Mutations in a minibinder against an alginate lyase family protein

The target is an alginate lyase family protein from Bacteroides finegoldii.

Target sequence: HLMVLAYLDRTDRIREVAEQSILPKMGTQIADDGSLPQELKRTLSLHYSTFALEALMEANQITSQVGINLWSTPAPNGKVASQAVDYLYPYYLNPESWKFKQIKPFDQSRAAILLYEAGTALGNQKYIDTAKRIGLKYSTSDVETIPYLILKKK

Starting binder sequence: DFLFLRLVVAEDMLFFPTKSEGRRKLRRIERMVRSGDLSSAERRYLLDAIRDGREYVEDGGFDDDDD

Predicted starting complex, target first:
Amino acid sequence: HLMVLAYLDRTDRIREVAEQSILPKMGTQIADDGSLPQELKRTLSLHYSTFALEALMEANQITSQVGINLWSTPAPNGKVASQAVDYLYPYYLNPESWKFKQIKPFDQSRAAILLYEAGTALGNQKYIDTAKRIGLKYSTSDVETIPYLILKKK
Amino acid sequence: DFLFLRLVVAEDMLFFPTKSEGRRKLRRIERMVRSGDLSSAERRYLLDAIRDGREYVEDGGFDDDDD
Repeated sequence: HLMVLAYLDRTDRIREVAEQSILPKMGTQIADDGSLPQELKRTLSLHYSTFALEALMEANQITSQVGINLWSTPAPNGKVASQAVDYLYPYYLNPESWKFKQIKPFDQSRAAILLYEAGTALGNQKYIDTAKRIGLKYSTSDVETIPYLILKKK
Repeated sequence: DFLFLRLVVAEDMLFFPTKSEGRRKLRRIERMVRSGDLSSAERRYLLDAIRDGREYVEDGGFDDDDD
């Protein structure tokens, strides 16, 4: 609508969405152990736990431009998204150890992308190293697969 | 504004109160995306994300079998 006010209001609107919607919602979704109970009820529970964190990853690409790191900023109730990554991490290493319903094989390449982005945002070298290890599984016949998986983000 | 619409789409996928609310939110944001001042590539990116969100809504994410 208004040219100058709309422009100046944009960064405030991004900050408002992050602080008043995304972080509180994230906080309500993460259990004390880091799991996402709403996703654990699904028949593709590892897939949709990952999908929820991928939505947070997408949001973080935007909120980071206004100085908000969604992976490390606590929700009002004290929960932090990094707790969910920590919960899922051993299952990203070994999806066969996942103990909830997953009626189709988990696509580990999605875990690689998520671990790389969250690891970079958190400064967590373990996540980054694991992302690269998983990416190598998808590059056995094509040297470009690892960069492609990592560069698929927009 | 593509950047803001990306944020709203992502935000809608982070809140799953019921199937009907998820459907309603995704219908609303789809209308915004289709009417927005976006390039063809930007619109396709957001519509693809919305399609994924609909699969998420319908594929039991708001299933209350255990509720």

All structures and binding outcomes described here are computational predictions, and none has been measured.

The starting binder is the first template, the best design so far, to which mutations are applied. In Phe16Leu/Tyr56Phe, loop residue Phe16 grazes target Gln38, while Tyr56 in helix 3 hydrogen-bonds to target Glu39 and Arg42 and lies against Tyr48 and Phe51. The variant is a poorer predicted binder. Phe56 keeps the aromatic packing but loses the hydrogen bonds, which suggests a role for the hydroxyl, although Leu16 may also contribute.

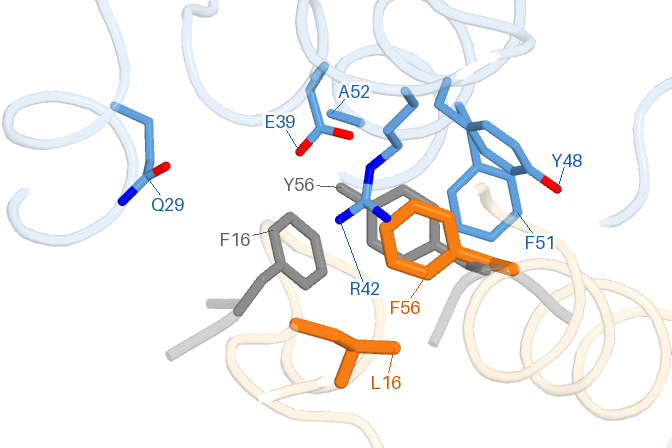
Phe16Leu/Tyr56Phe near target Glu39, Arg42, Tyr48 and Phe51, with old side chains gray, new ones orange and target residues blue. These views use one predicted model apiece and draw its polar contacts as dashes; only those that persist from model to model count as bonds in the text.

Met13Trp replaces a helix 1 residue resting on target Phe51 and Ala55. This gives a poorer predicted binder. Trp13 touches only Ala55, and binder Leu14 leaves target Ile22, so the rigid indole probably fits less well than flexible methionine.

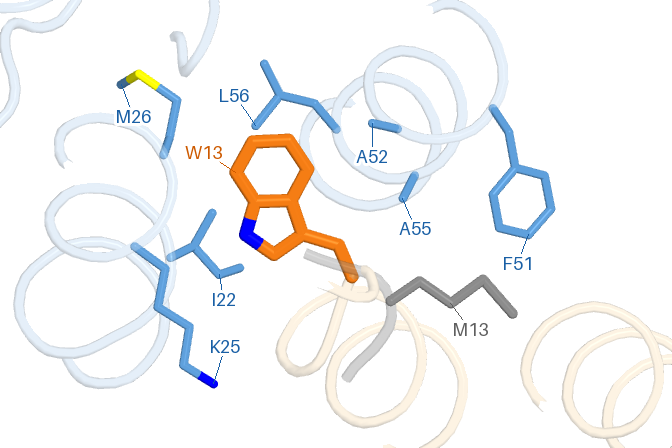
Met13Trp near target Ile22, Phe51 and Ala55.

Neighboring Leu14, which contacts target Ile22, Ala55 and Leu56, receives the mutation Leu14Asn. Predicted binding is essentially unchanged, and the template stays. Asn14 hydrogen-bonds to the backbone of target Ala52, and binder Phe15 also reaches that residue, perhaps offsetting the lost hydrophobic packing.

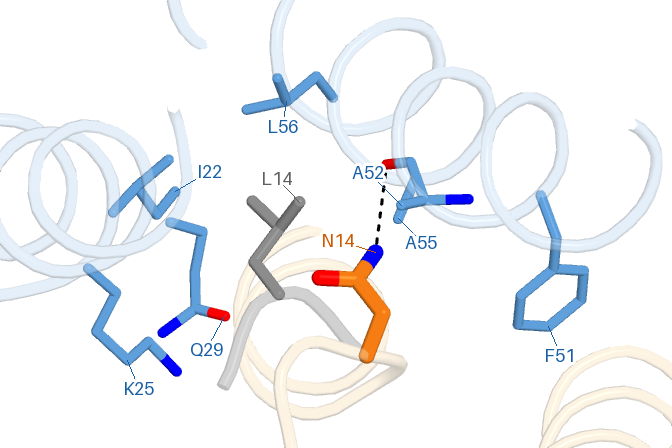
Leu14Asn near target Ile22, Ala52, Ala55 and Leu56.

Asp1Tyr/Phe15Tyr alters two loop residues: Asp1 forms a salt bridge with target Arg10, and Phe15 leans on target Lys25. The result is a much poorer predicted binder. It cannot be placed reliably on the target, so the loss of the salt bridge is only one possible cause.

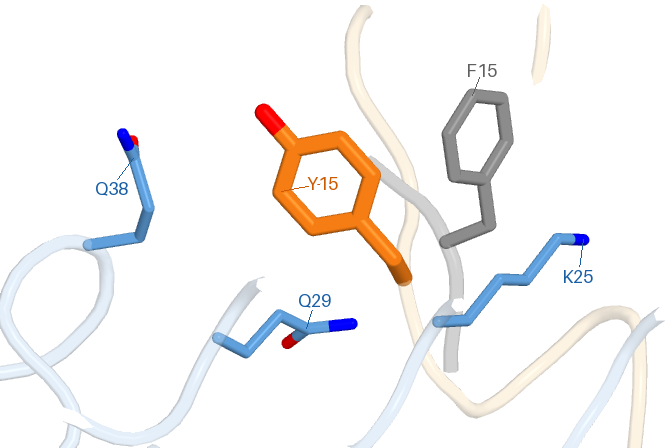
Phe15Tyr near target Lys25, Gln29 and Gln38.

Asp66Leu changes a residue in the C-terminal tail with no persistent target contact. The variant is a better predicted binder and becomes the template. Leu66 makes no lasting contact either, but binder Gly60 gains a backbone hydrogen bond to target Arg42, and binder Asp63 a salt bridge with target Lys41. Removing a charge may let the acidic tail settle differently.

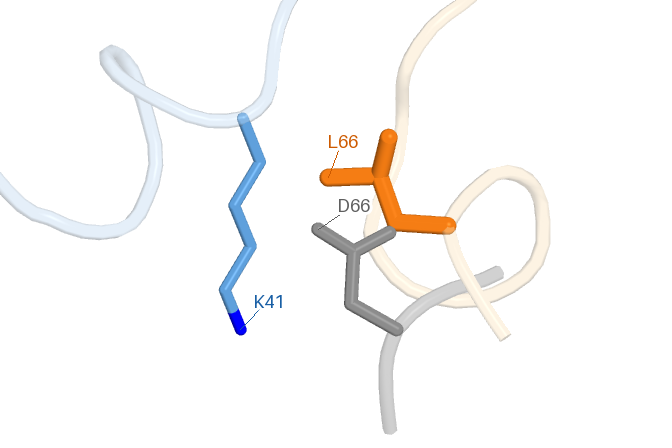
Asp66Leu with target Lys41.

In helix 1, Leu3Gln replaces a leucine touching target Ile62 and Gln65. This yields a better predicted binder, and the mutation is kept. Gln3 retains only the Ile62 contact. A polar amide may suit the interface edge, but the contacts do not explain the gain.

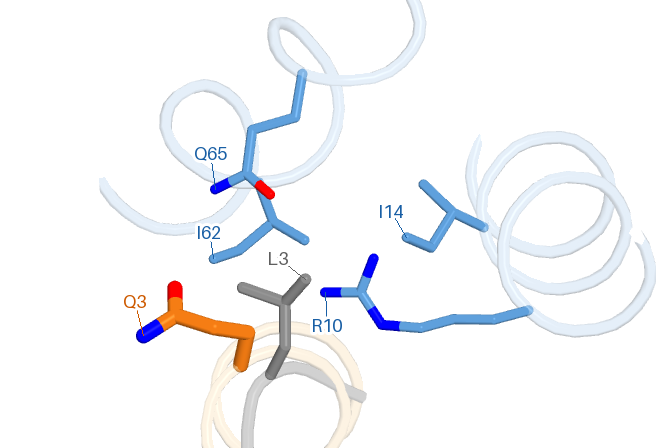
Leu3Gln near target Ile62 and Gln65.

Tyr45Met replaces a helix 3 tyrosine that lies against target Glu58 and hydrogen-bonds to it. The mutant is a poorer predicted binder. Met45 finds no stable partner, plausibly because methionine cannot donate a hydrogen bond to the carboxylate.

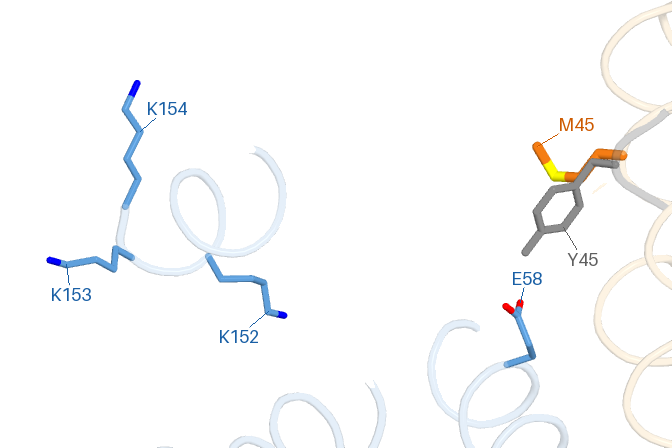
Tyr45Met near target Glu58 and Lys153.

The next step is Leu7Ala/Glu11Met in helix 1. Leu7 sits among target Ile14, Val17, Ala59 and Ile62, while Glu11 hydrogen-bonds to target Ser21 and forms a salt bridge with target Lys25. The pair makes a much poorer predicted binder. The binder shifts, with Ala7 touching only target Ile62 and Met11 only target Ile22. An underfilled hydrophobic patch and the missing polar bonds could each be responsible.

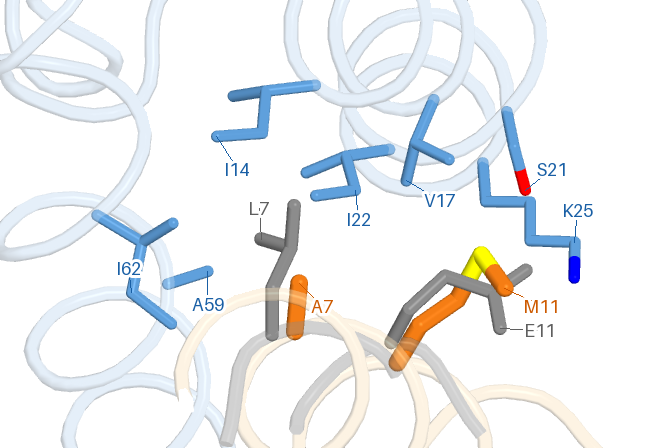
Leu7Ala/Glu11Met near target Ile14, Ser21, Ile22, Lys25 and Ile62.

Asp59Pro/Phe62Leu lies in the tail, where Asp59 contacts target Tyr48 and Phe62 brushes target Gln38 and Arg42. This design is a poorer predicted binder. Leu62 reaches target Leu44, but Pro59 disengages and binder Gly60 loses its bond to Arg42. Proline may restrict the backbone, though its effect is not isolated.

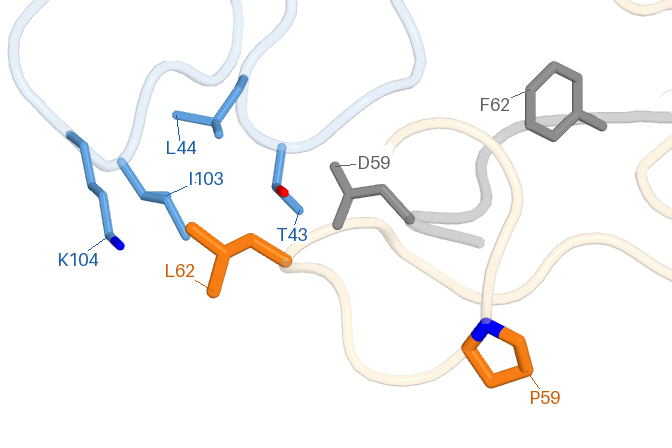
Asp59Pro/Phe62Leu near target Thr43 and Leu44, with the old binder superimposed on the new pose.

Arg6Lys changes a helix 1 residue that forms a salt bridge with target Glu58, hydrogen-bonds to Gln61 and rests on Ile62. Lysine gives a poorer predicted binder. It keeps all these interactions, but packing is lost at binder Gln3, Leu14 and Tyr45. The broader guanidinium group may therefore help seat the surrounding interface.

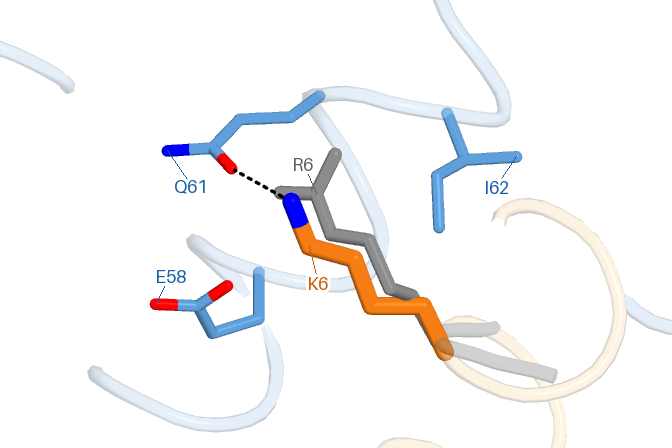
Arg6Lys near target Glu58, Gln61 and Ile62.

Arg6Tyr/Met13Leu replaces the same arginine along with Met13, which in this template only skims target Phe51. The outcome is a much poorer predicted binder. Tyr6 hydrogen-bonds to target Glu58 but offers no opposite charge, binder Ala10 and Tyr45 lose contact with that glutamate, and Leu13 remains marginal. Disruption around Glu58 is a likely cause, although Leu13 cannot be excluded.

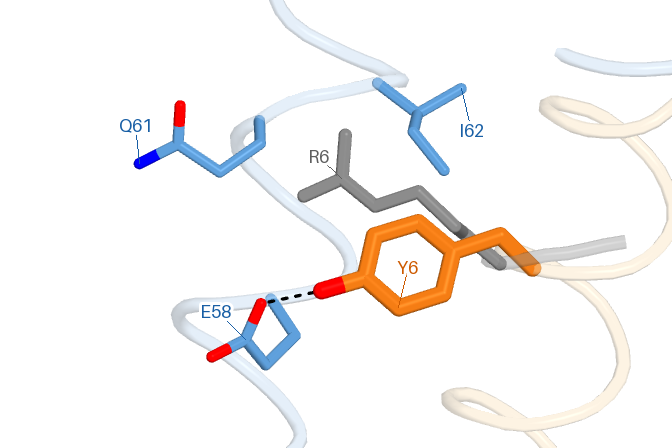
Arg6Tyr near target Glu58, Gln61 and Ile62.

Arg6Tyr/Tyr56Asn changes both the arginine paired with target Glu58 and the tyrosine set against target Glu39, Arg42, Tyr48 and Phe51. The variant is a much poorer predicted binder. No dependable binding geometry emerges, possibly because separate anchoring regions are disturbed together.

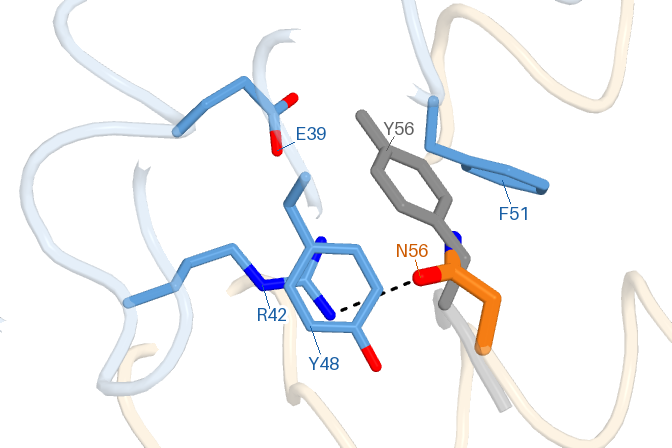
Tyr56Asn near target Glu39, Arg42, Tyr48 and Phe51.

Tyr56Gln alters only that tyrosine, the hydrogen-bond partner of target Glu39. It produces a much poorer predicted binder. Gln56 still touches target Tyr48 and Phe51, but bonds to His47 instead of Glu39, and binder Asp59 leaves Tyr48. Together with the phenylalanine variant, this suggests that the site prefers a ring and a hydroxyl combined.

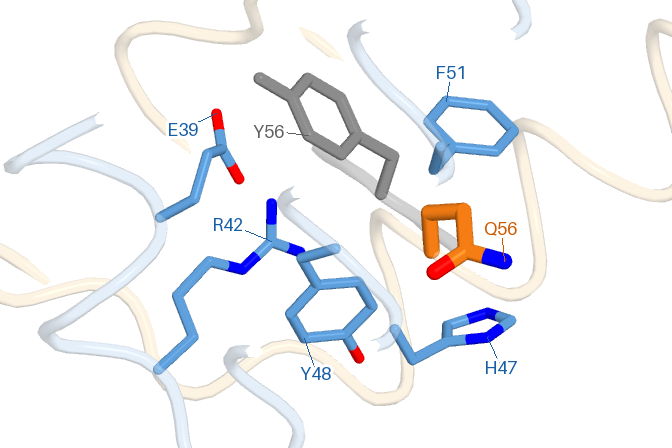
Tyr56Gln near target Glu39, His47, Tyr48 and Phe51.

Glu11Lys/Asp52Val reverses the charge paired with target Lys25 and replaces a helix 3 aspartate lightly touching target Phe51. A poorer predicted binder results. Lys11 still lies against target Val17, Ser21 and Ile22 but makes no polar bonds, and Val52 meets target Ile146 as the binder shifts. Repulsion from target Lys25 is plausible, though either mutation could drive the movement.

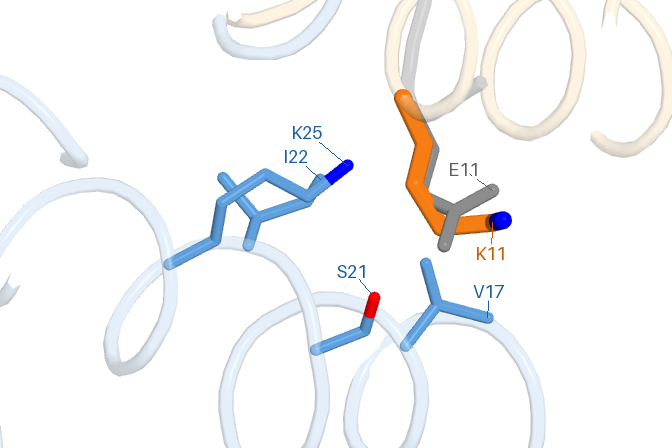
Glu11Lys near target Val17, Ser21, Ile22 and Lys25.

In Val8Ile/Phe15Asn, helix 1 residue Val8 has no regular target contact, whereas Phe15 lies against target Lys25, Met26, Gln29 and Ala52. This is a better predicted binder, and both mutations enter the template. Ile8 just reaches target Val17, Asn15 keeps the Gln29 contact, and binder Leu7 regains target Ile22. Helix 1 may sit more favorably, but the credit cannot be divided.

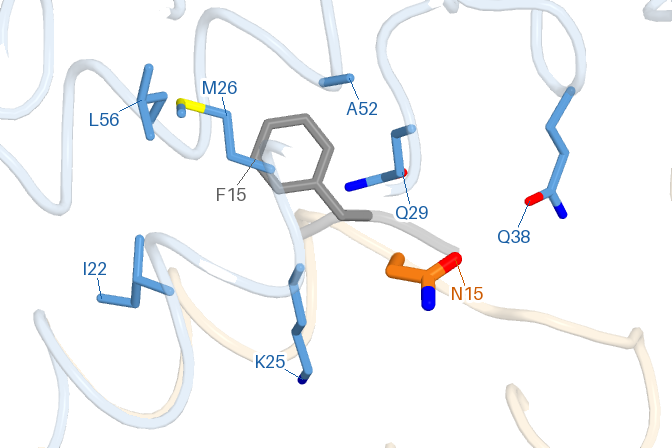
Phe15Asn near target Lys25, Met26, Gln29 and Ala52.

Arg6Tyr/Leu7Val changes the partner of target Glu58 and the leucine surrounded by target Ile14, Val17, Ile22, Ala59 and Ile62. The combination is a much poorer predicted binder. Its placement is uncertain, so lost charge and reduced hydrophobic reach remain conjectural explanations.

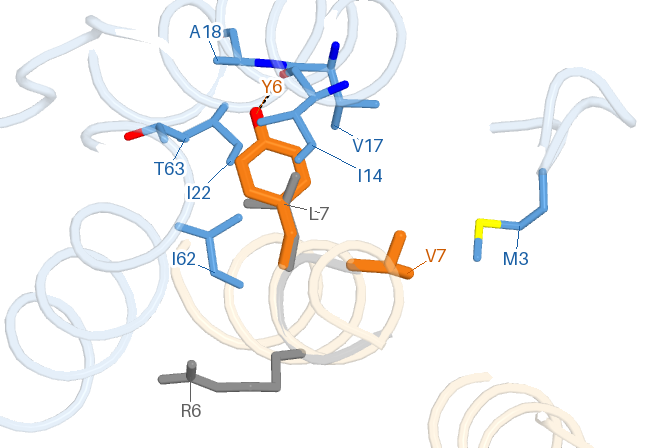
Arg6Tyr/Leu7Val near target Ile14, Val17, Ile22 and Ile62.

Leu7Tyr changes only the leucine in that hydrophobic patch. Tyrosine makes a much poorer predicted binder. It keeps the leucine's contacts, adds target Thr63 and hydrogen-bonds to the backbone of target Ile14 and Ala18, while binder Phe4 loses target Val17. The contacts alone do not explain so large a decline; the ring may crowd the site, or its hydroxyl may be costly to bury.

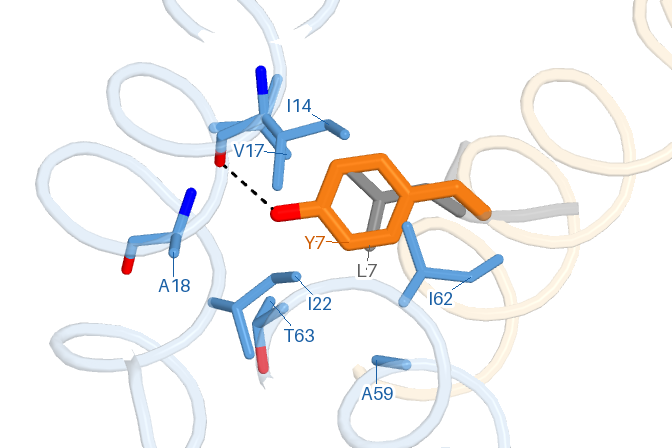
Leu7Tyr near target Ile14, Val17, Ala18 and Thr63.

The best design carries Leu3Gln/Val8Ile/Phe15Asn/Asp66Leu. It is a much better predicted binder than the starting design, and its interface is modelled with confidence.

Final binder sequence: DFQFLRLIVAEDMLNFPTKSEGRRKLRRIERMVRSGDLSSAERRYLLDAIRDGREYVEDGGFDDDLD

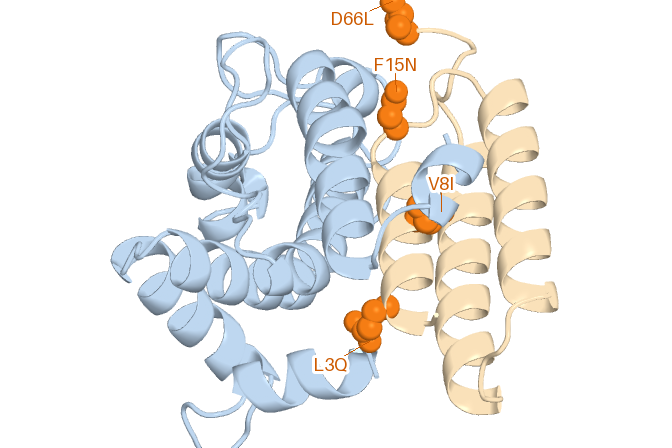
The final complex, with the target pale blue, the binder pale orange and the mutated side chains as orange spheres.

The predictions favor a binder whose first helix places a medium-sized aliphatic residue, Leu7, among target Ile14, Val17, Ile22, Ala59 and Ile62. Complementary charges flank it: binder Arg6 faces target Glu58, supported by the hydroxyl of binder Tyr45, and binder Glu11, changed only in paired mutations, faces target Ser21 and Lys25. Binder Tyr56 supplies a ring for target Tyr48 and Phe51 and a hydroxyl for Glu39. Around these anchors, the predictions allow polar amides at binder positions 3, 14 and 15 and favor leucine over aspartate at 66. They disfavor bulky aromatics at 7 and 13, even lysine in place of Arg6, and the tested replacements of Tyr45 and Tyr56. Designs that include a smaller residue at 7 or lack the acid at 11 are also poorer predicted binders.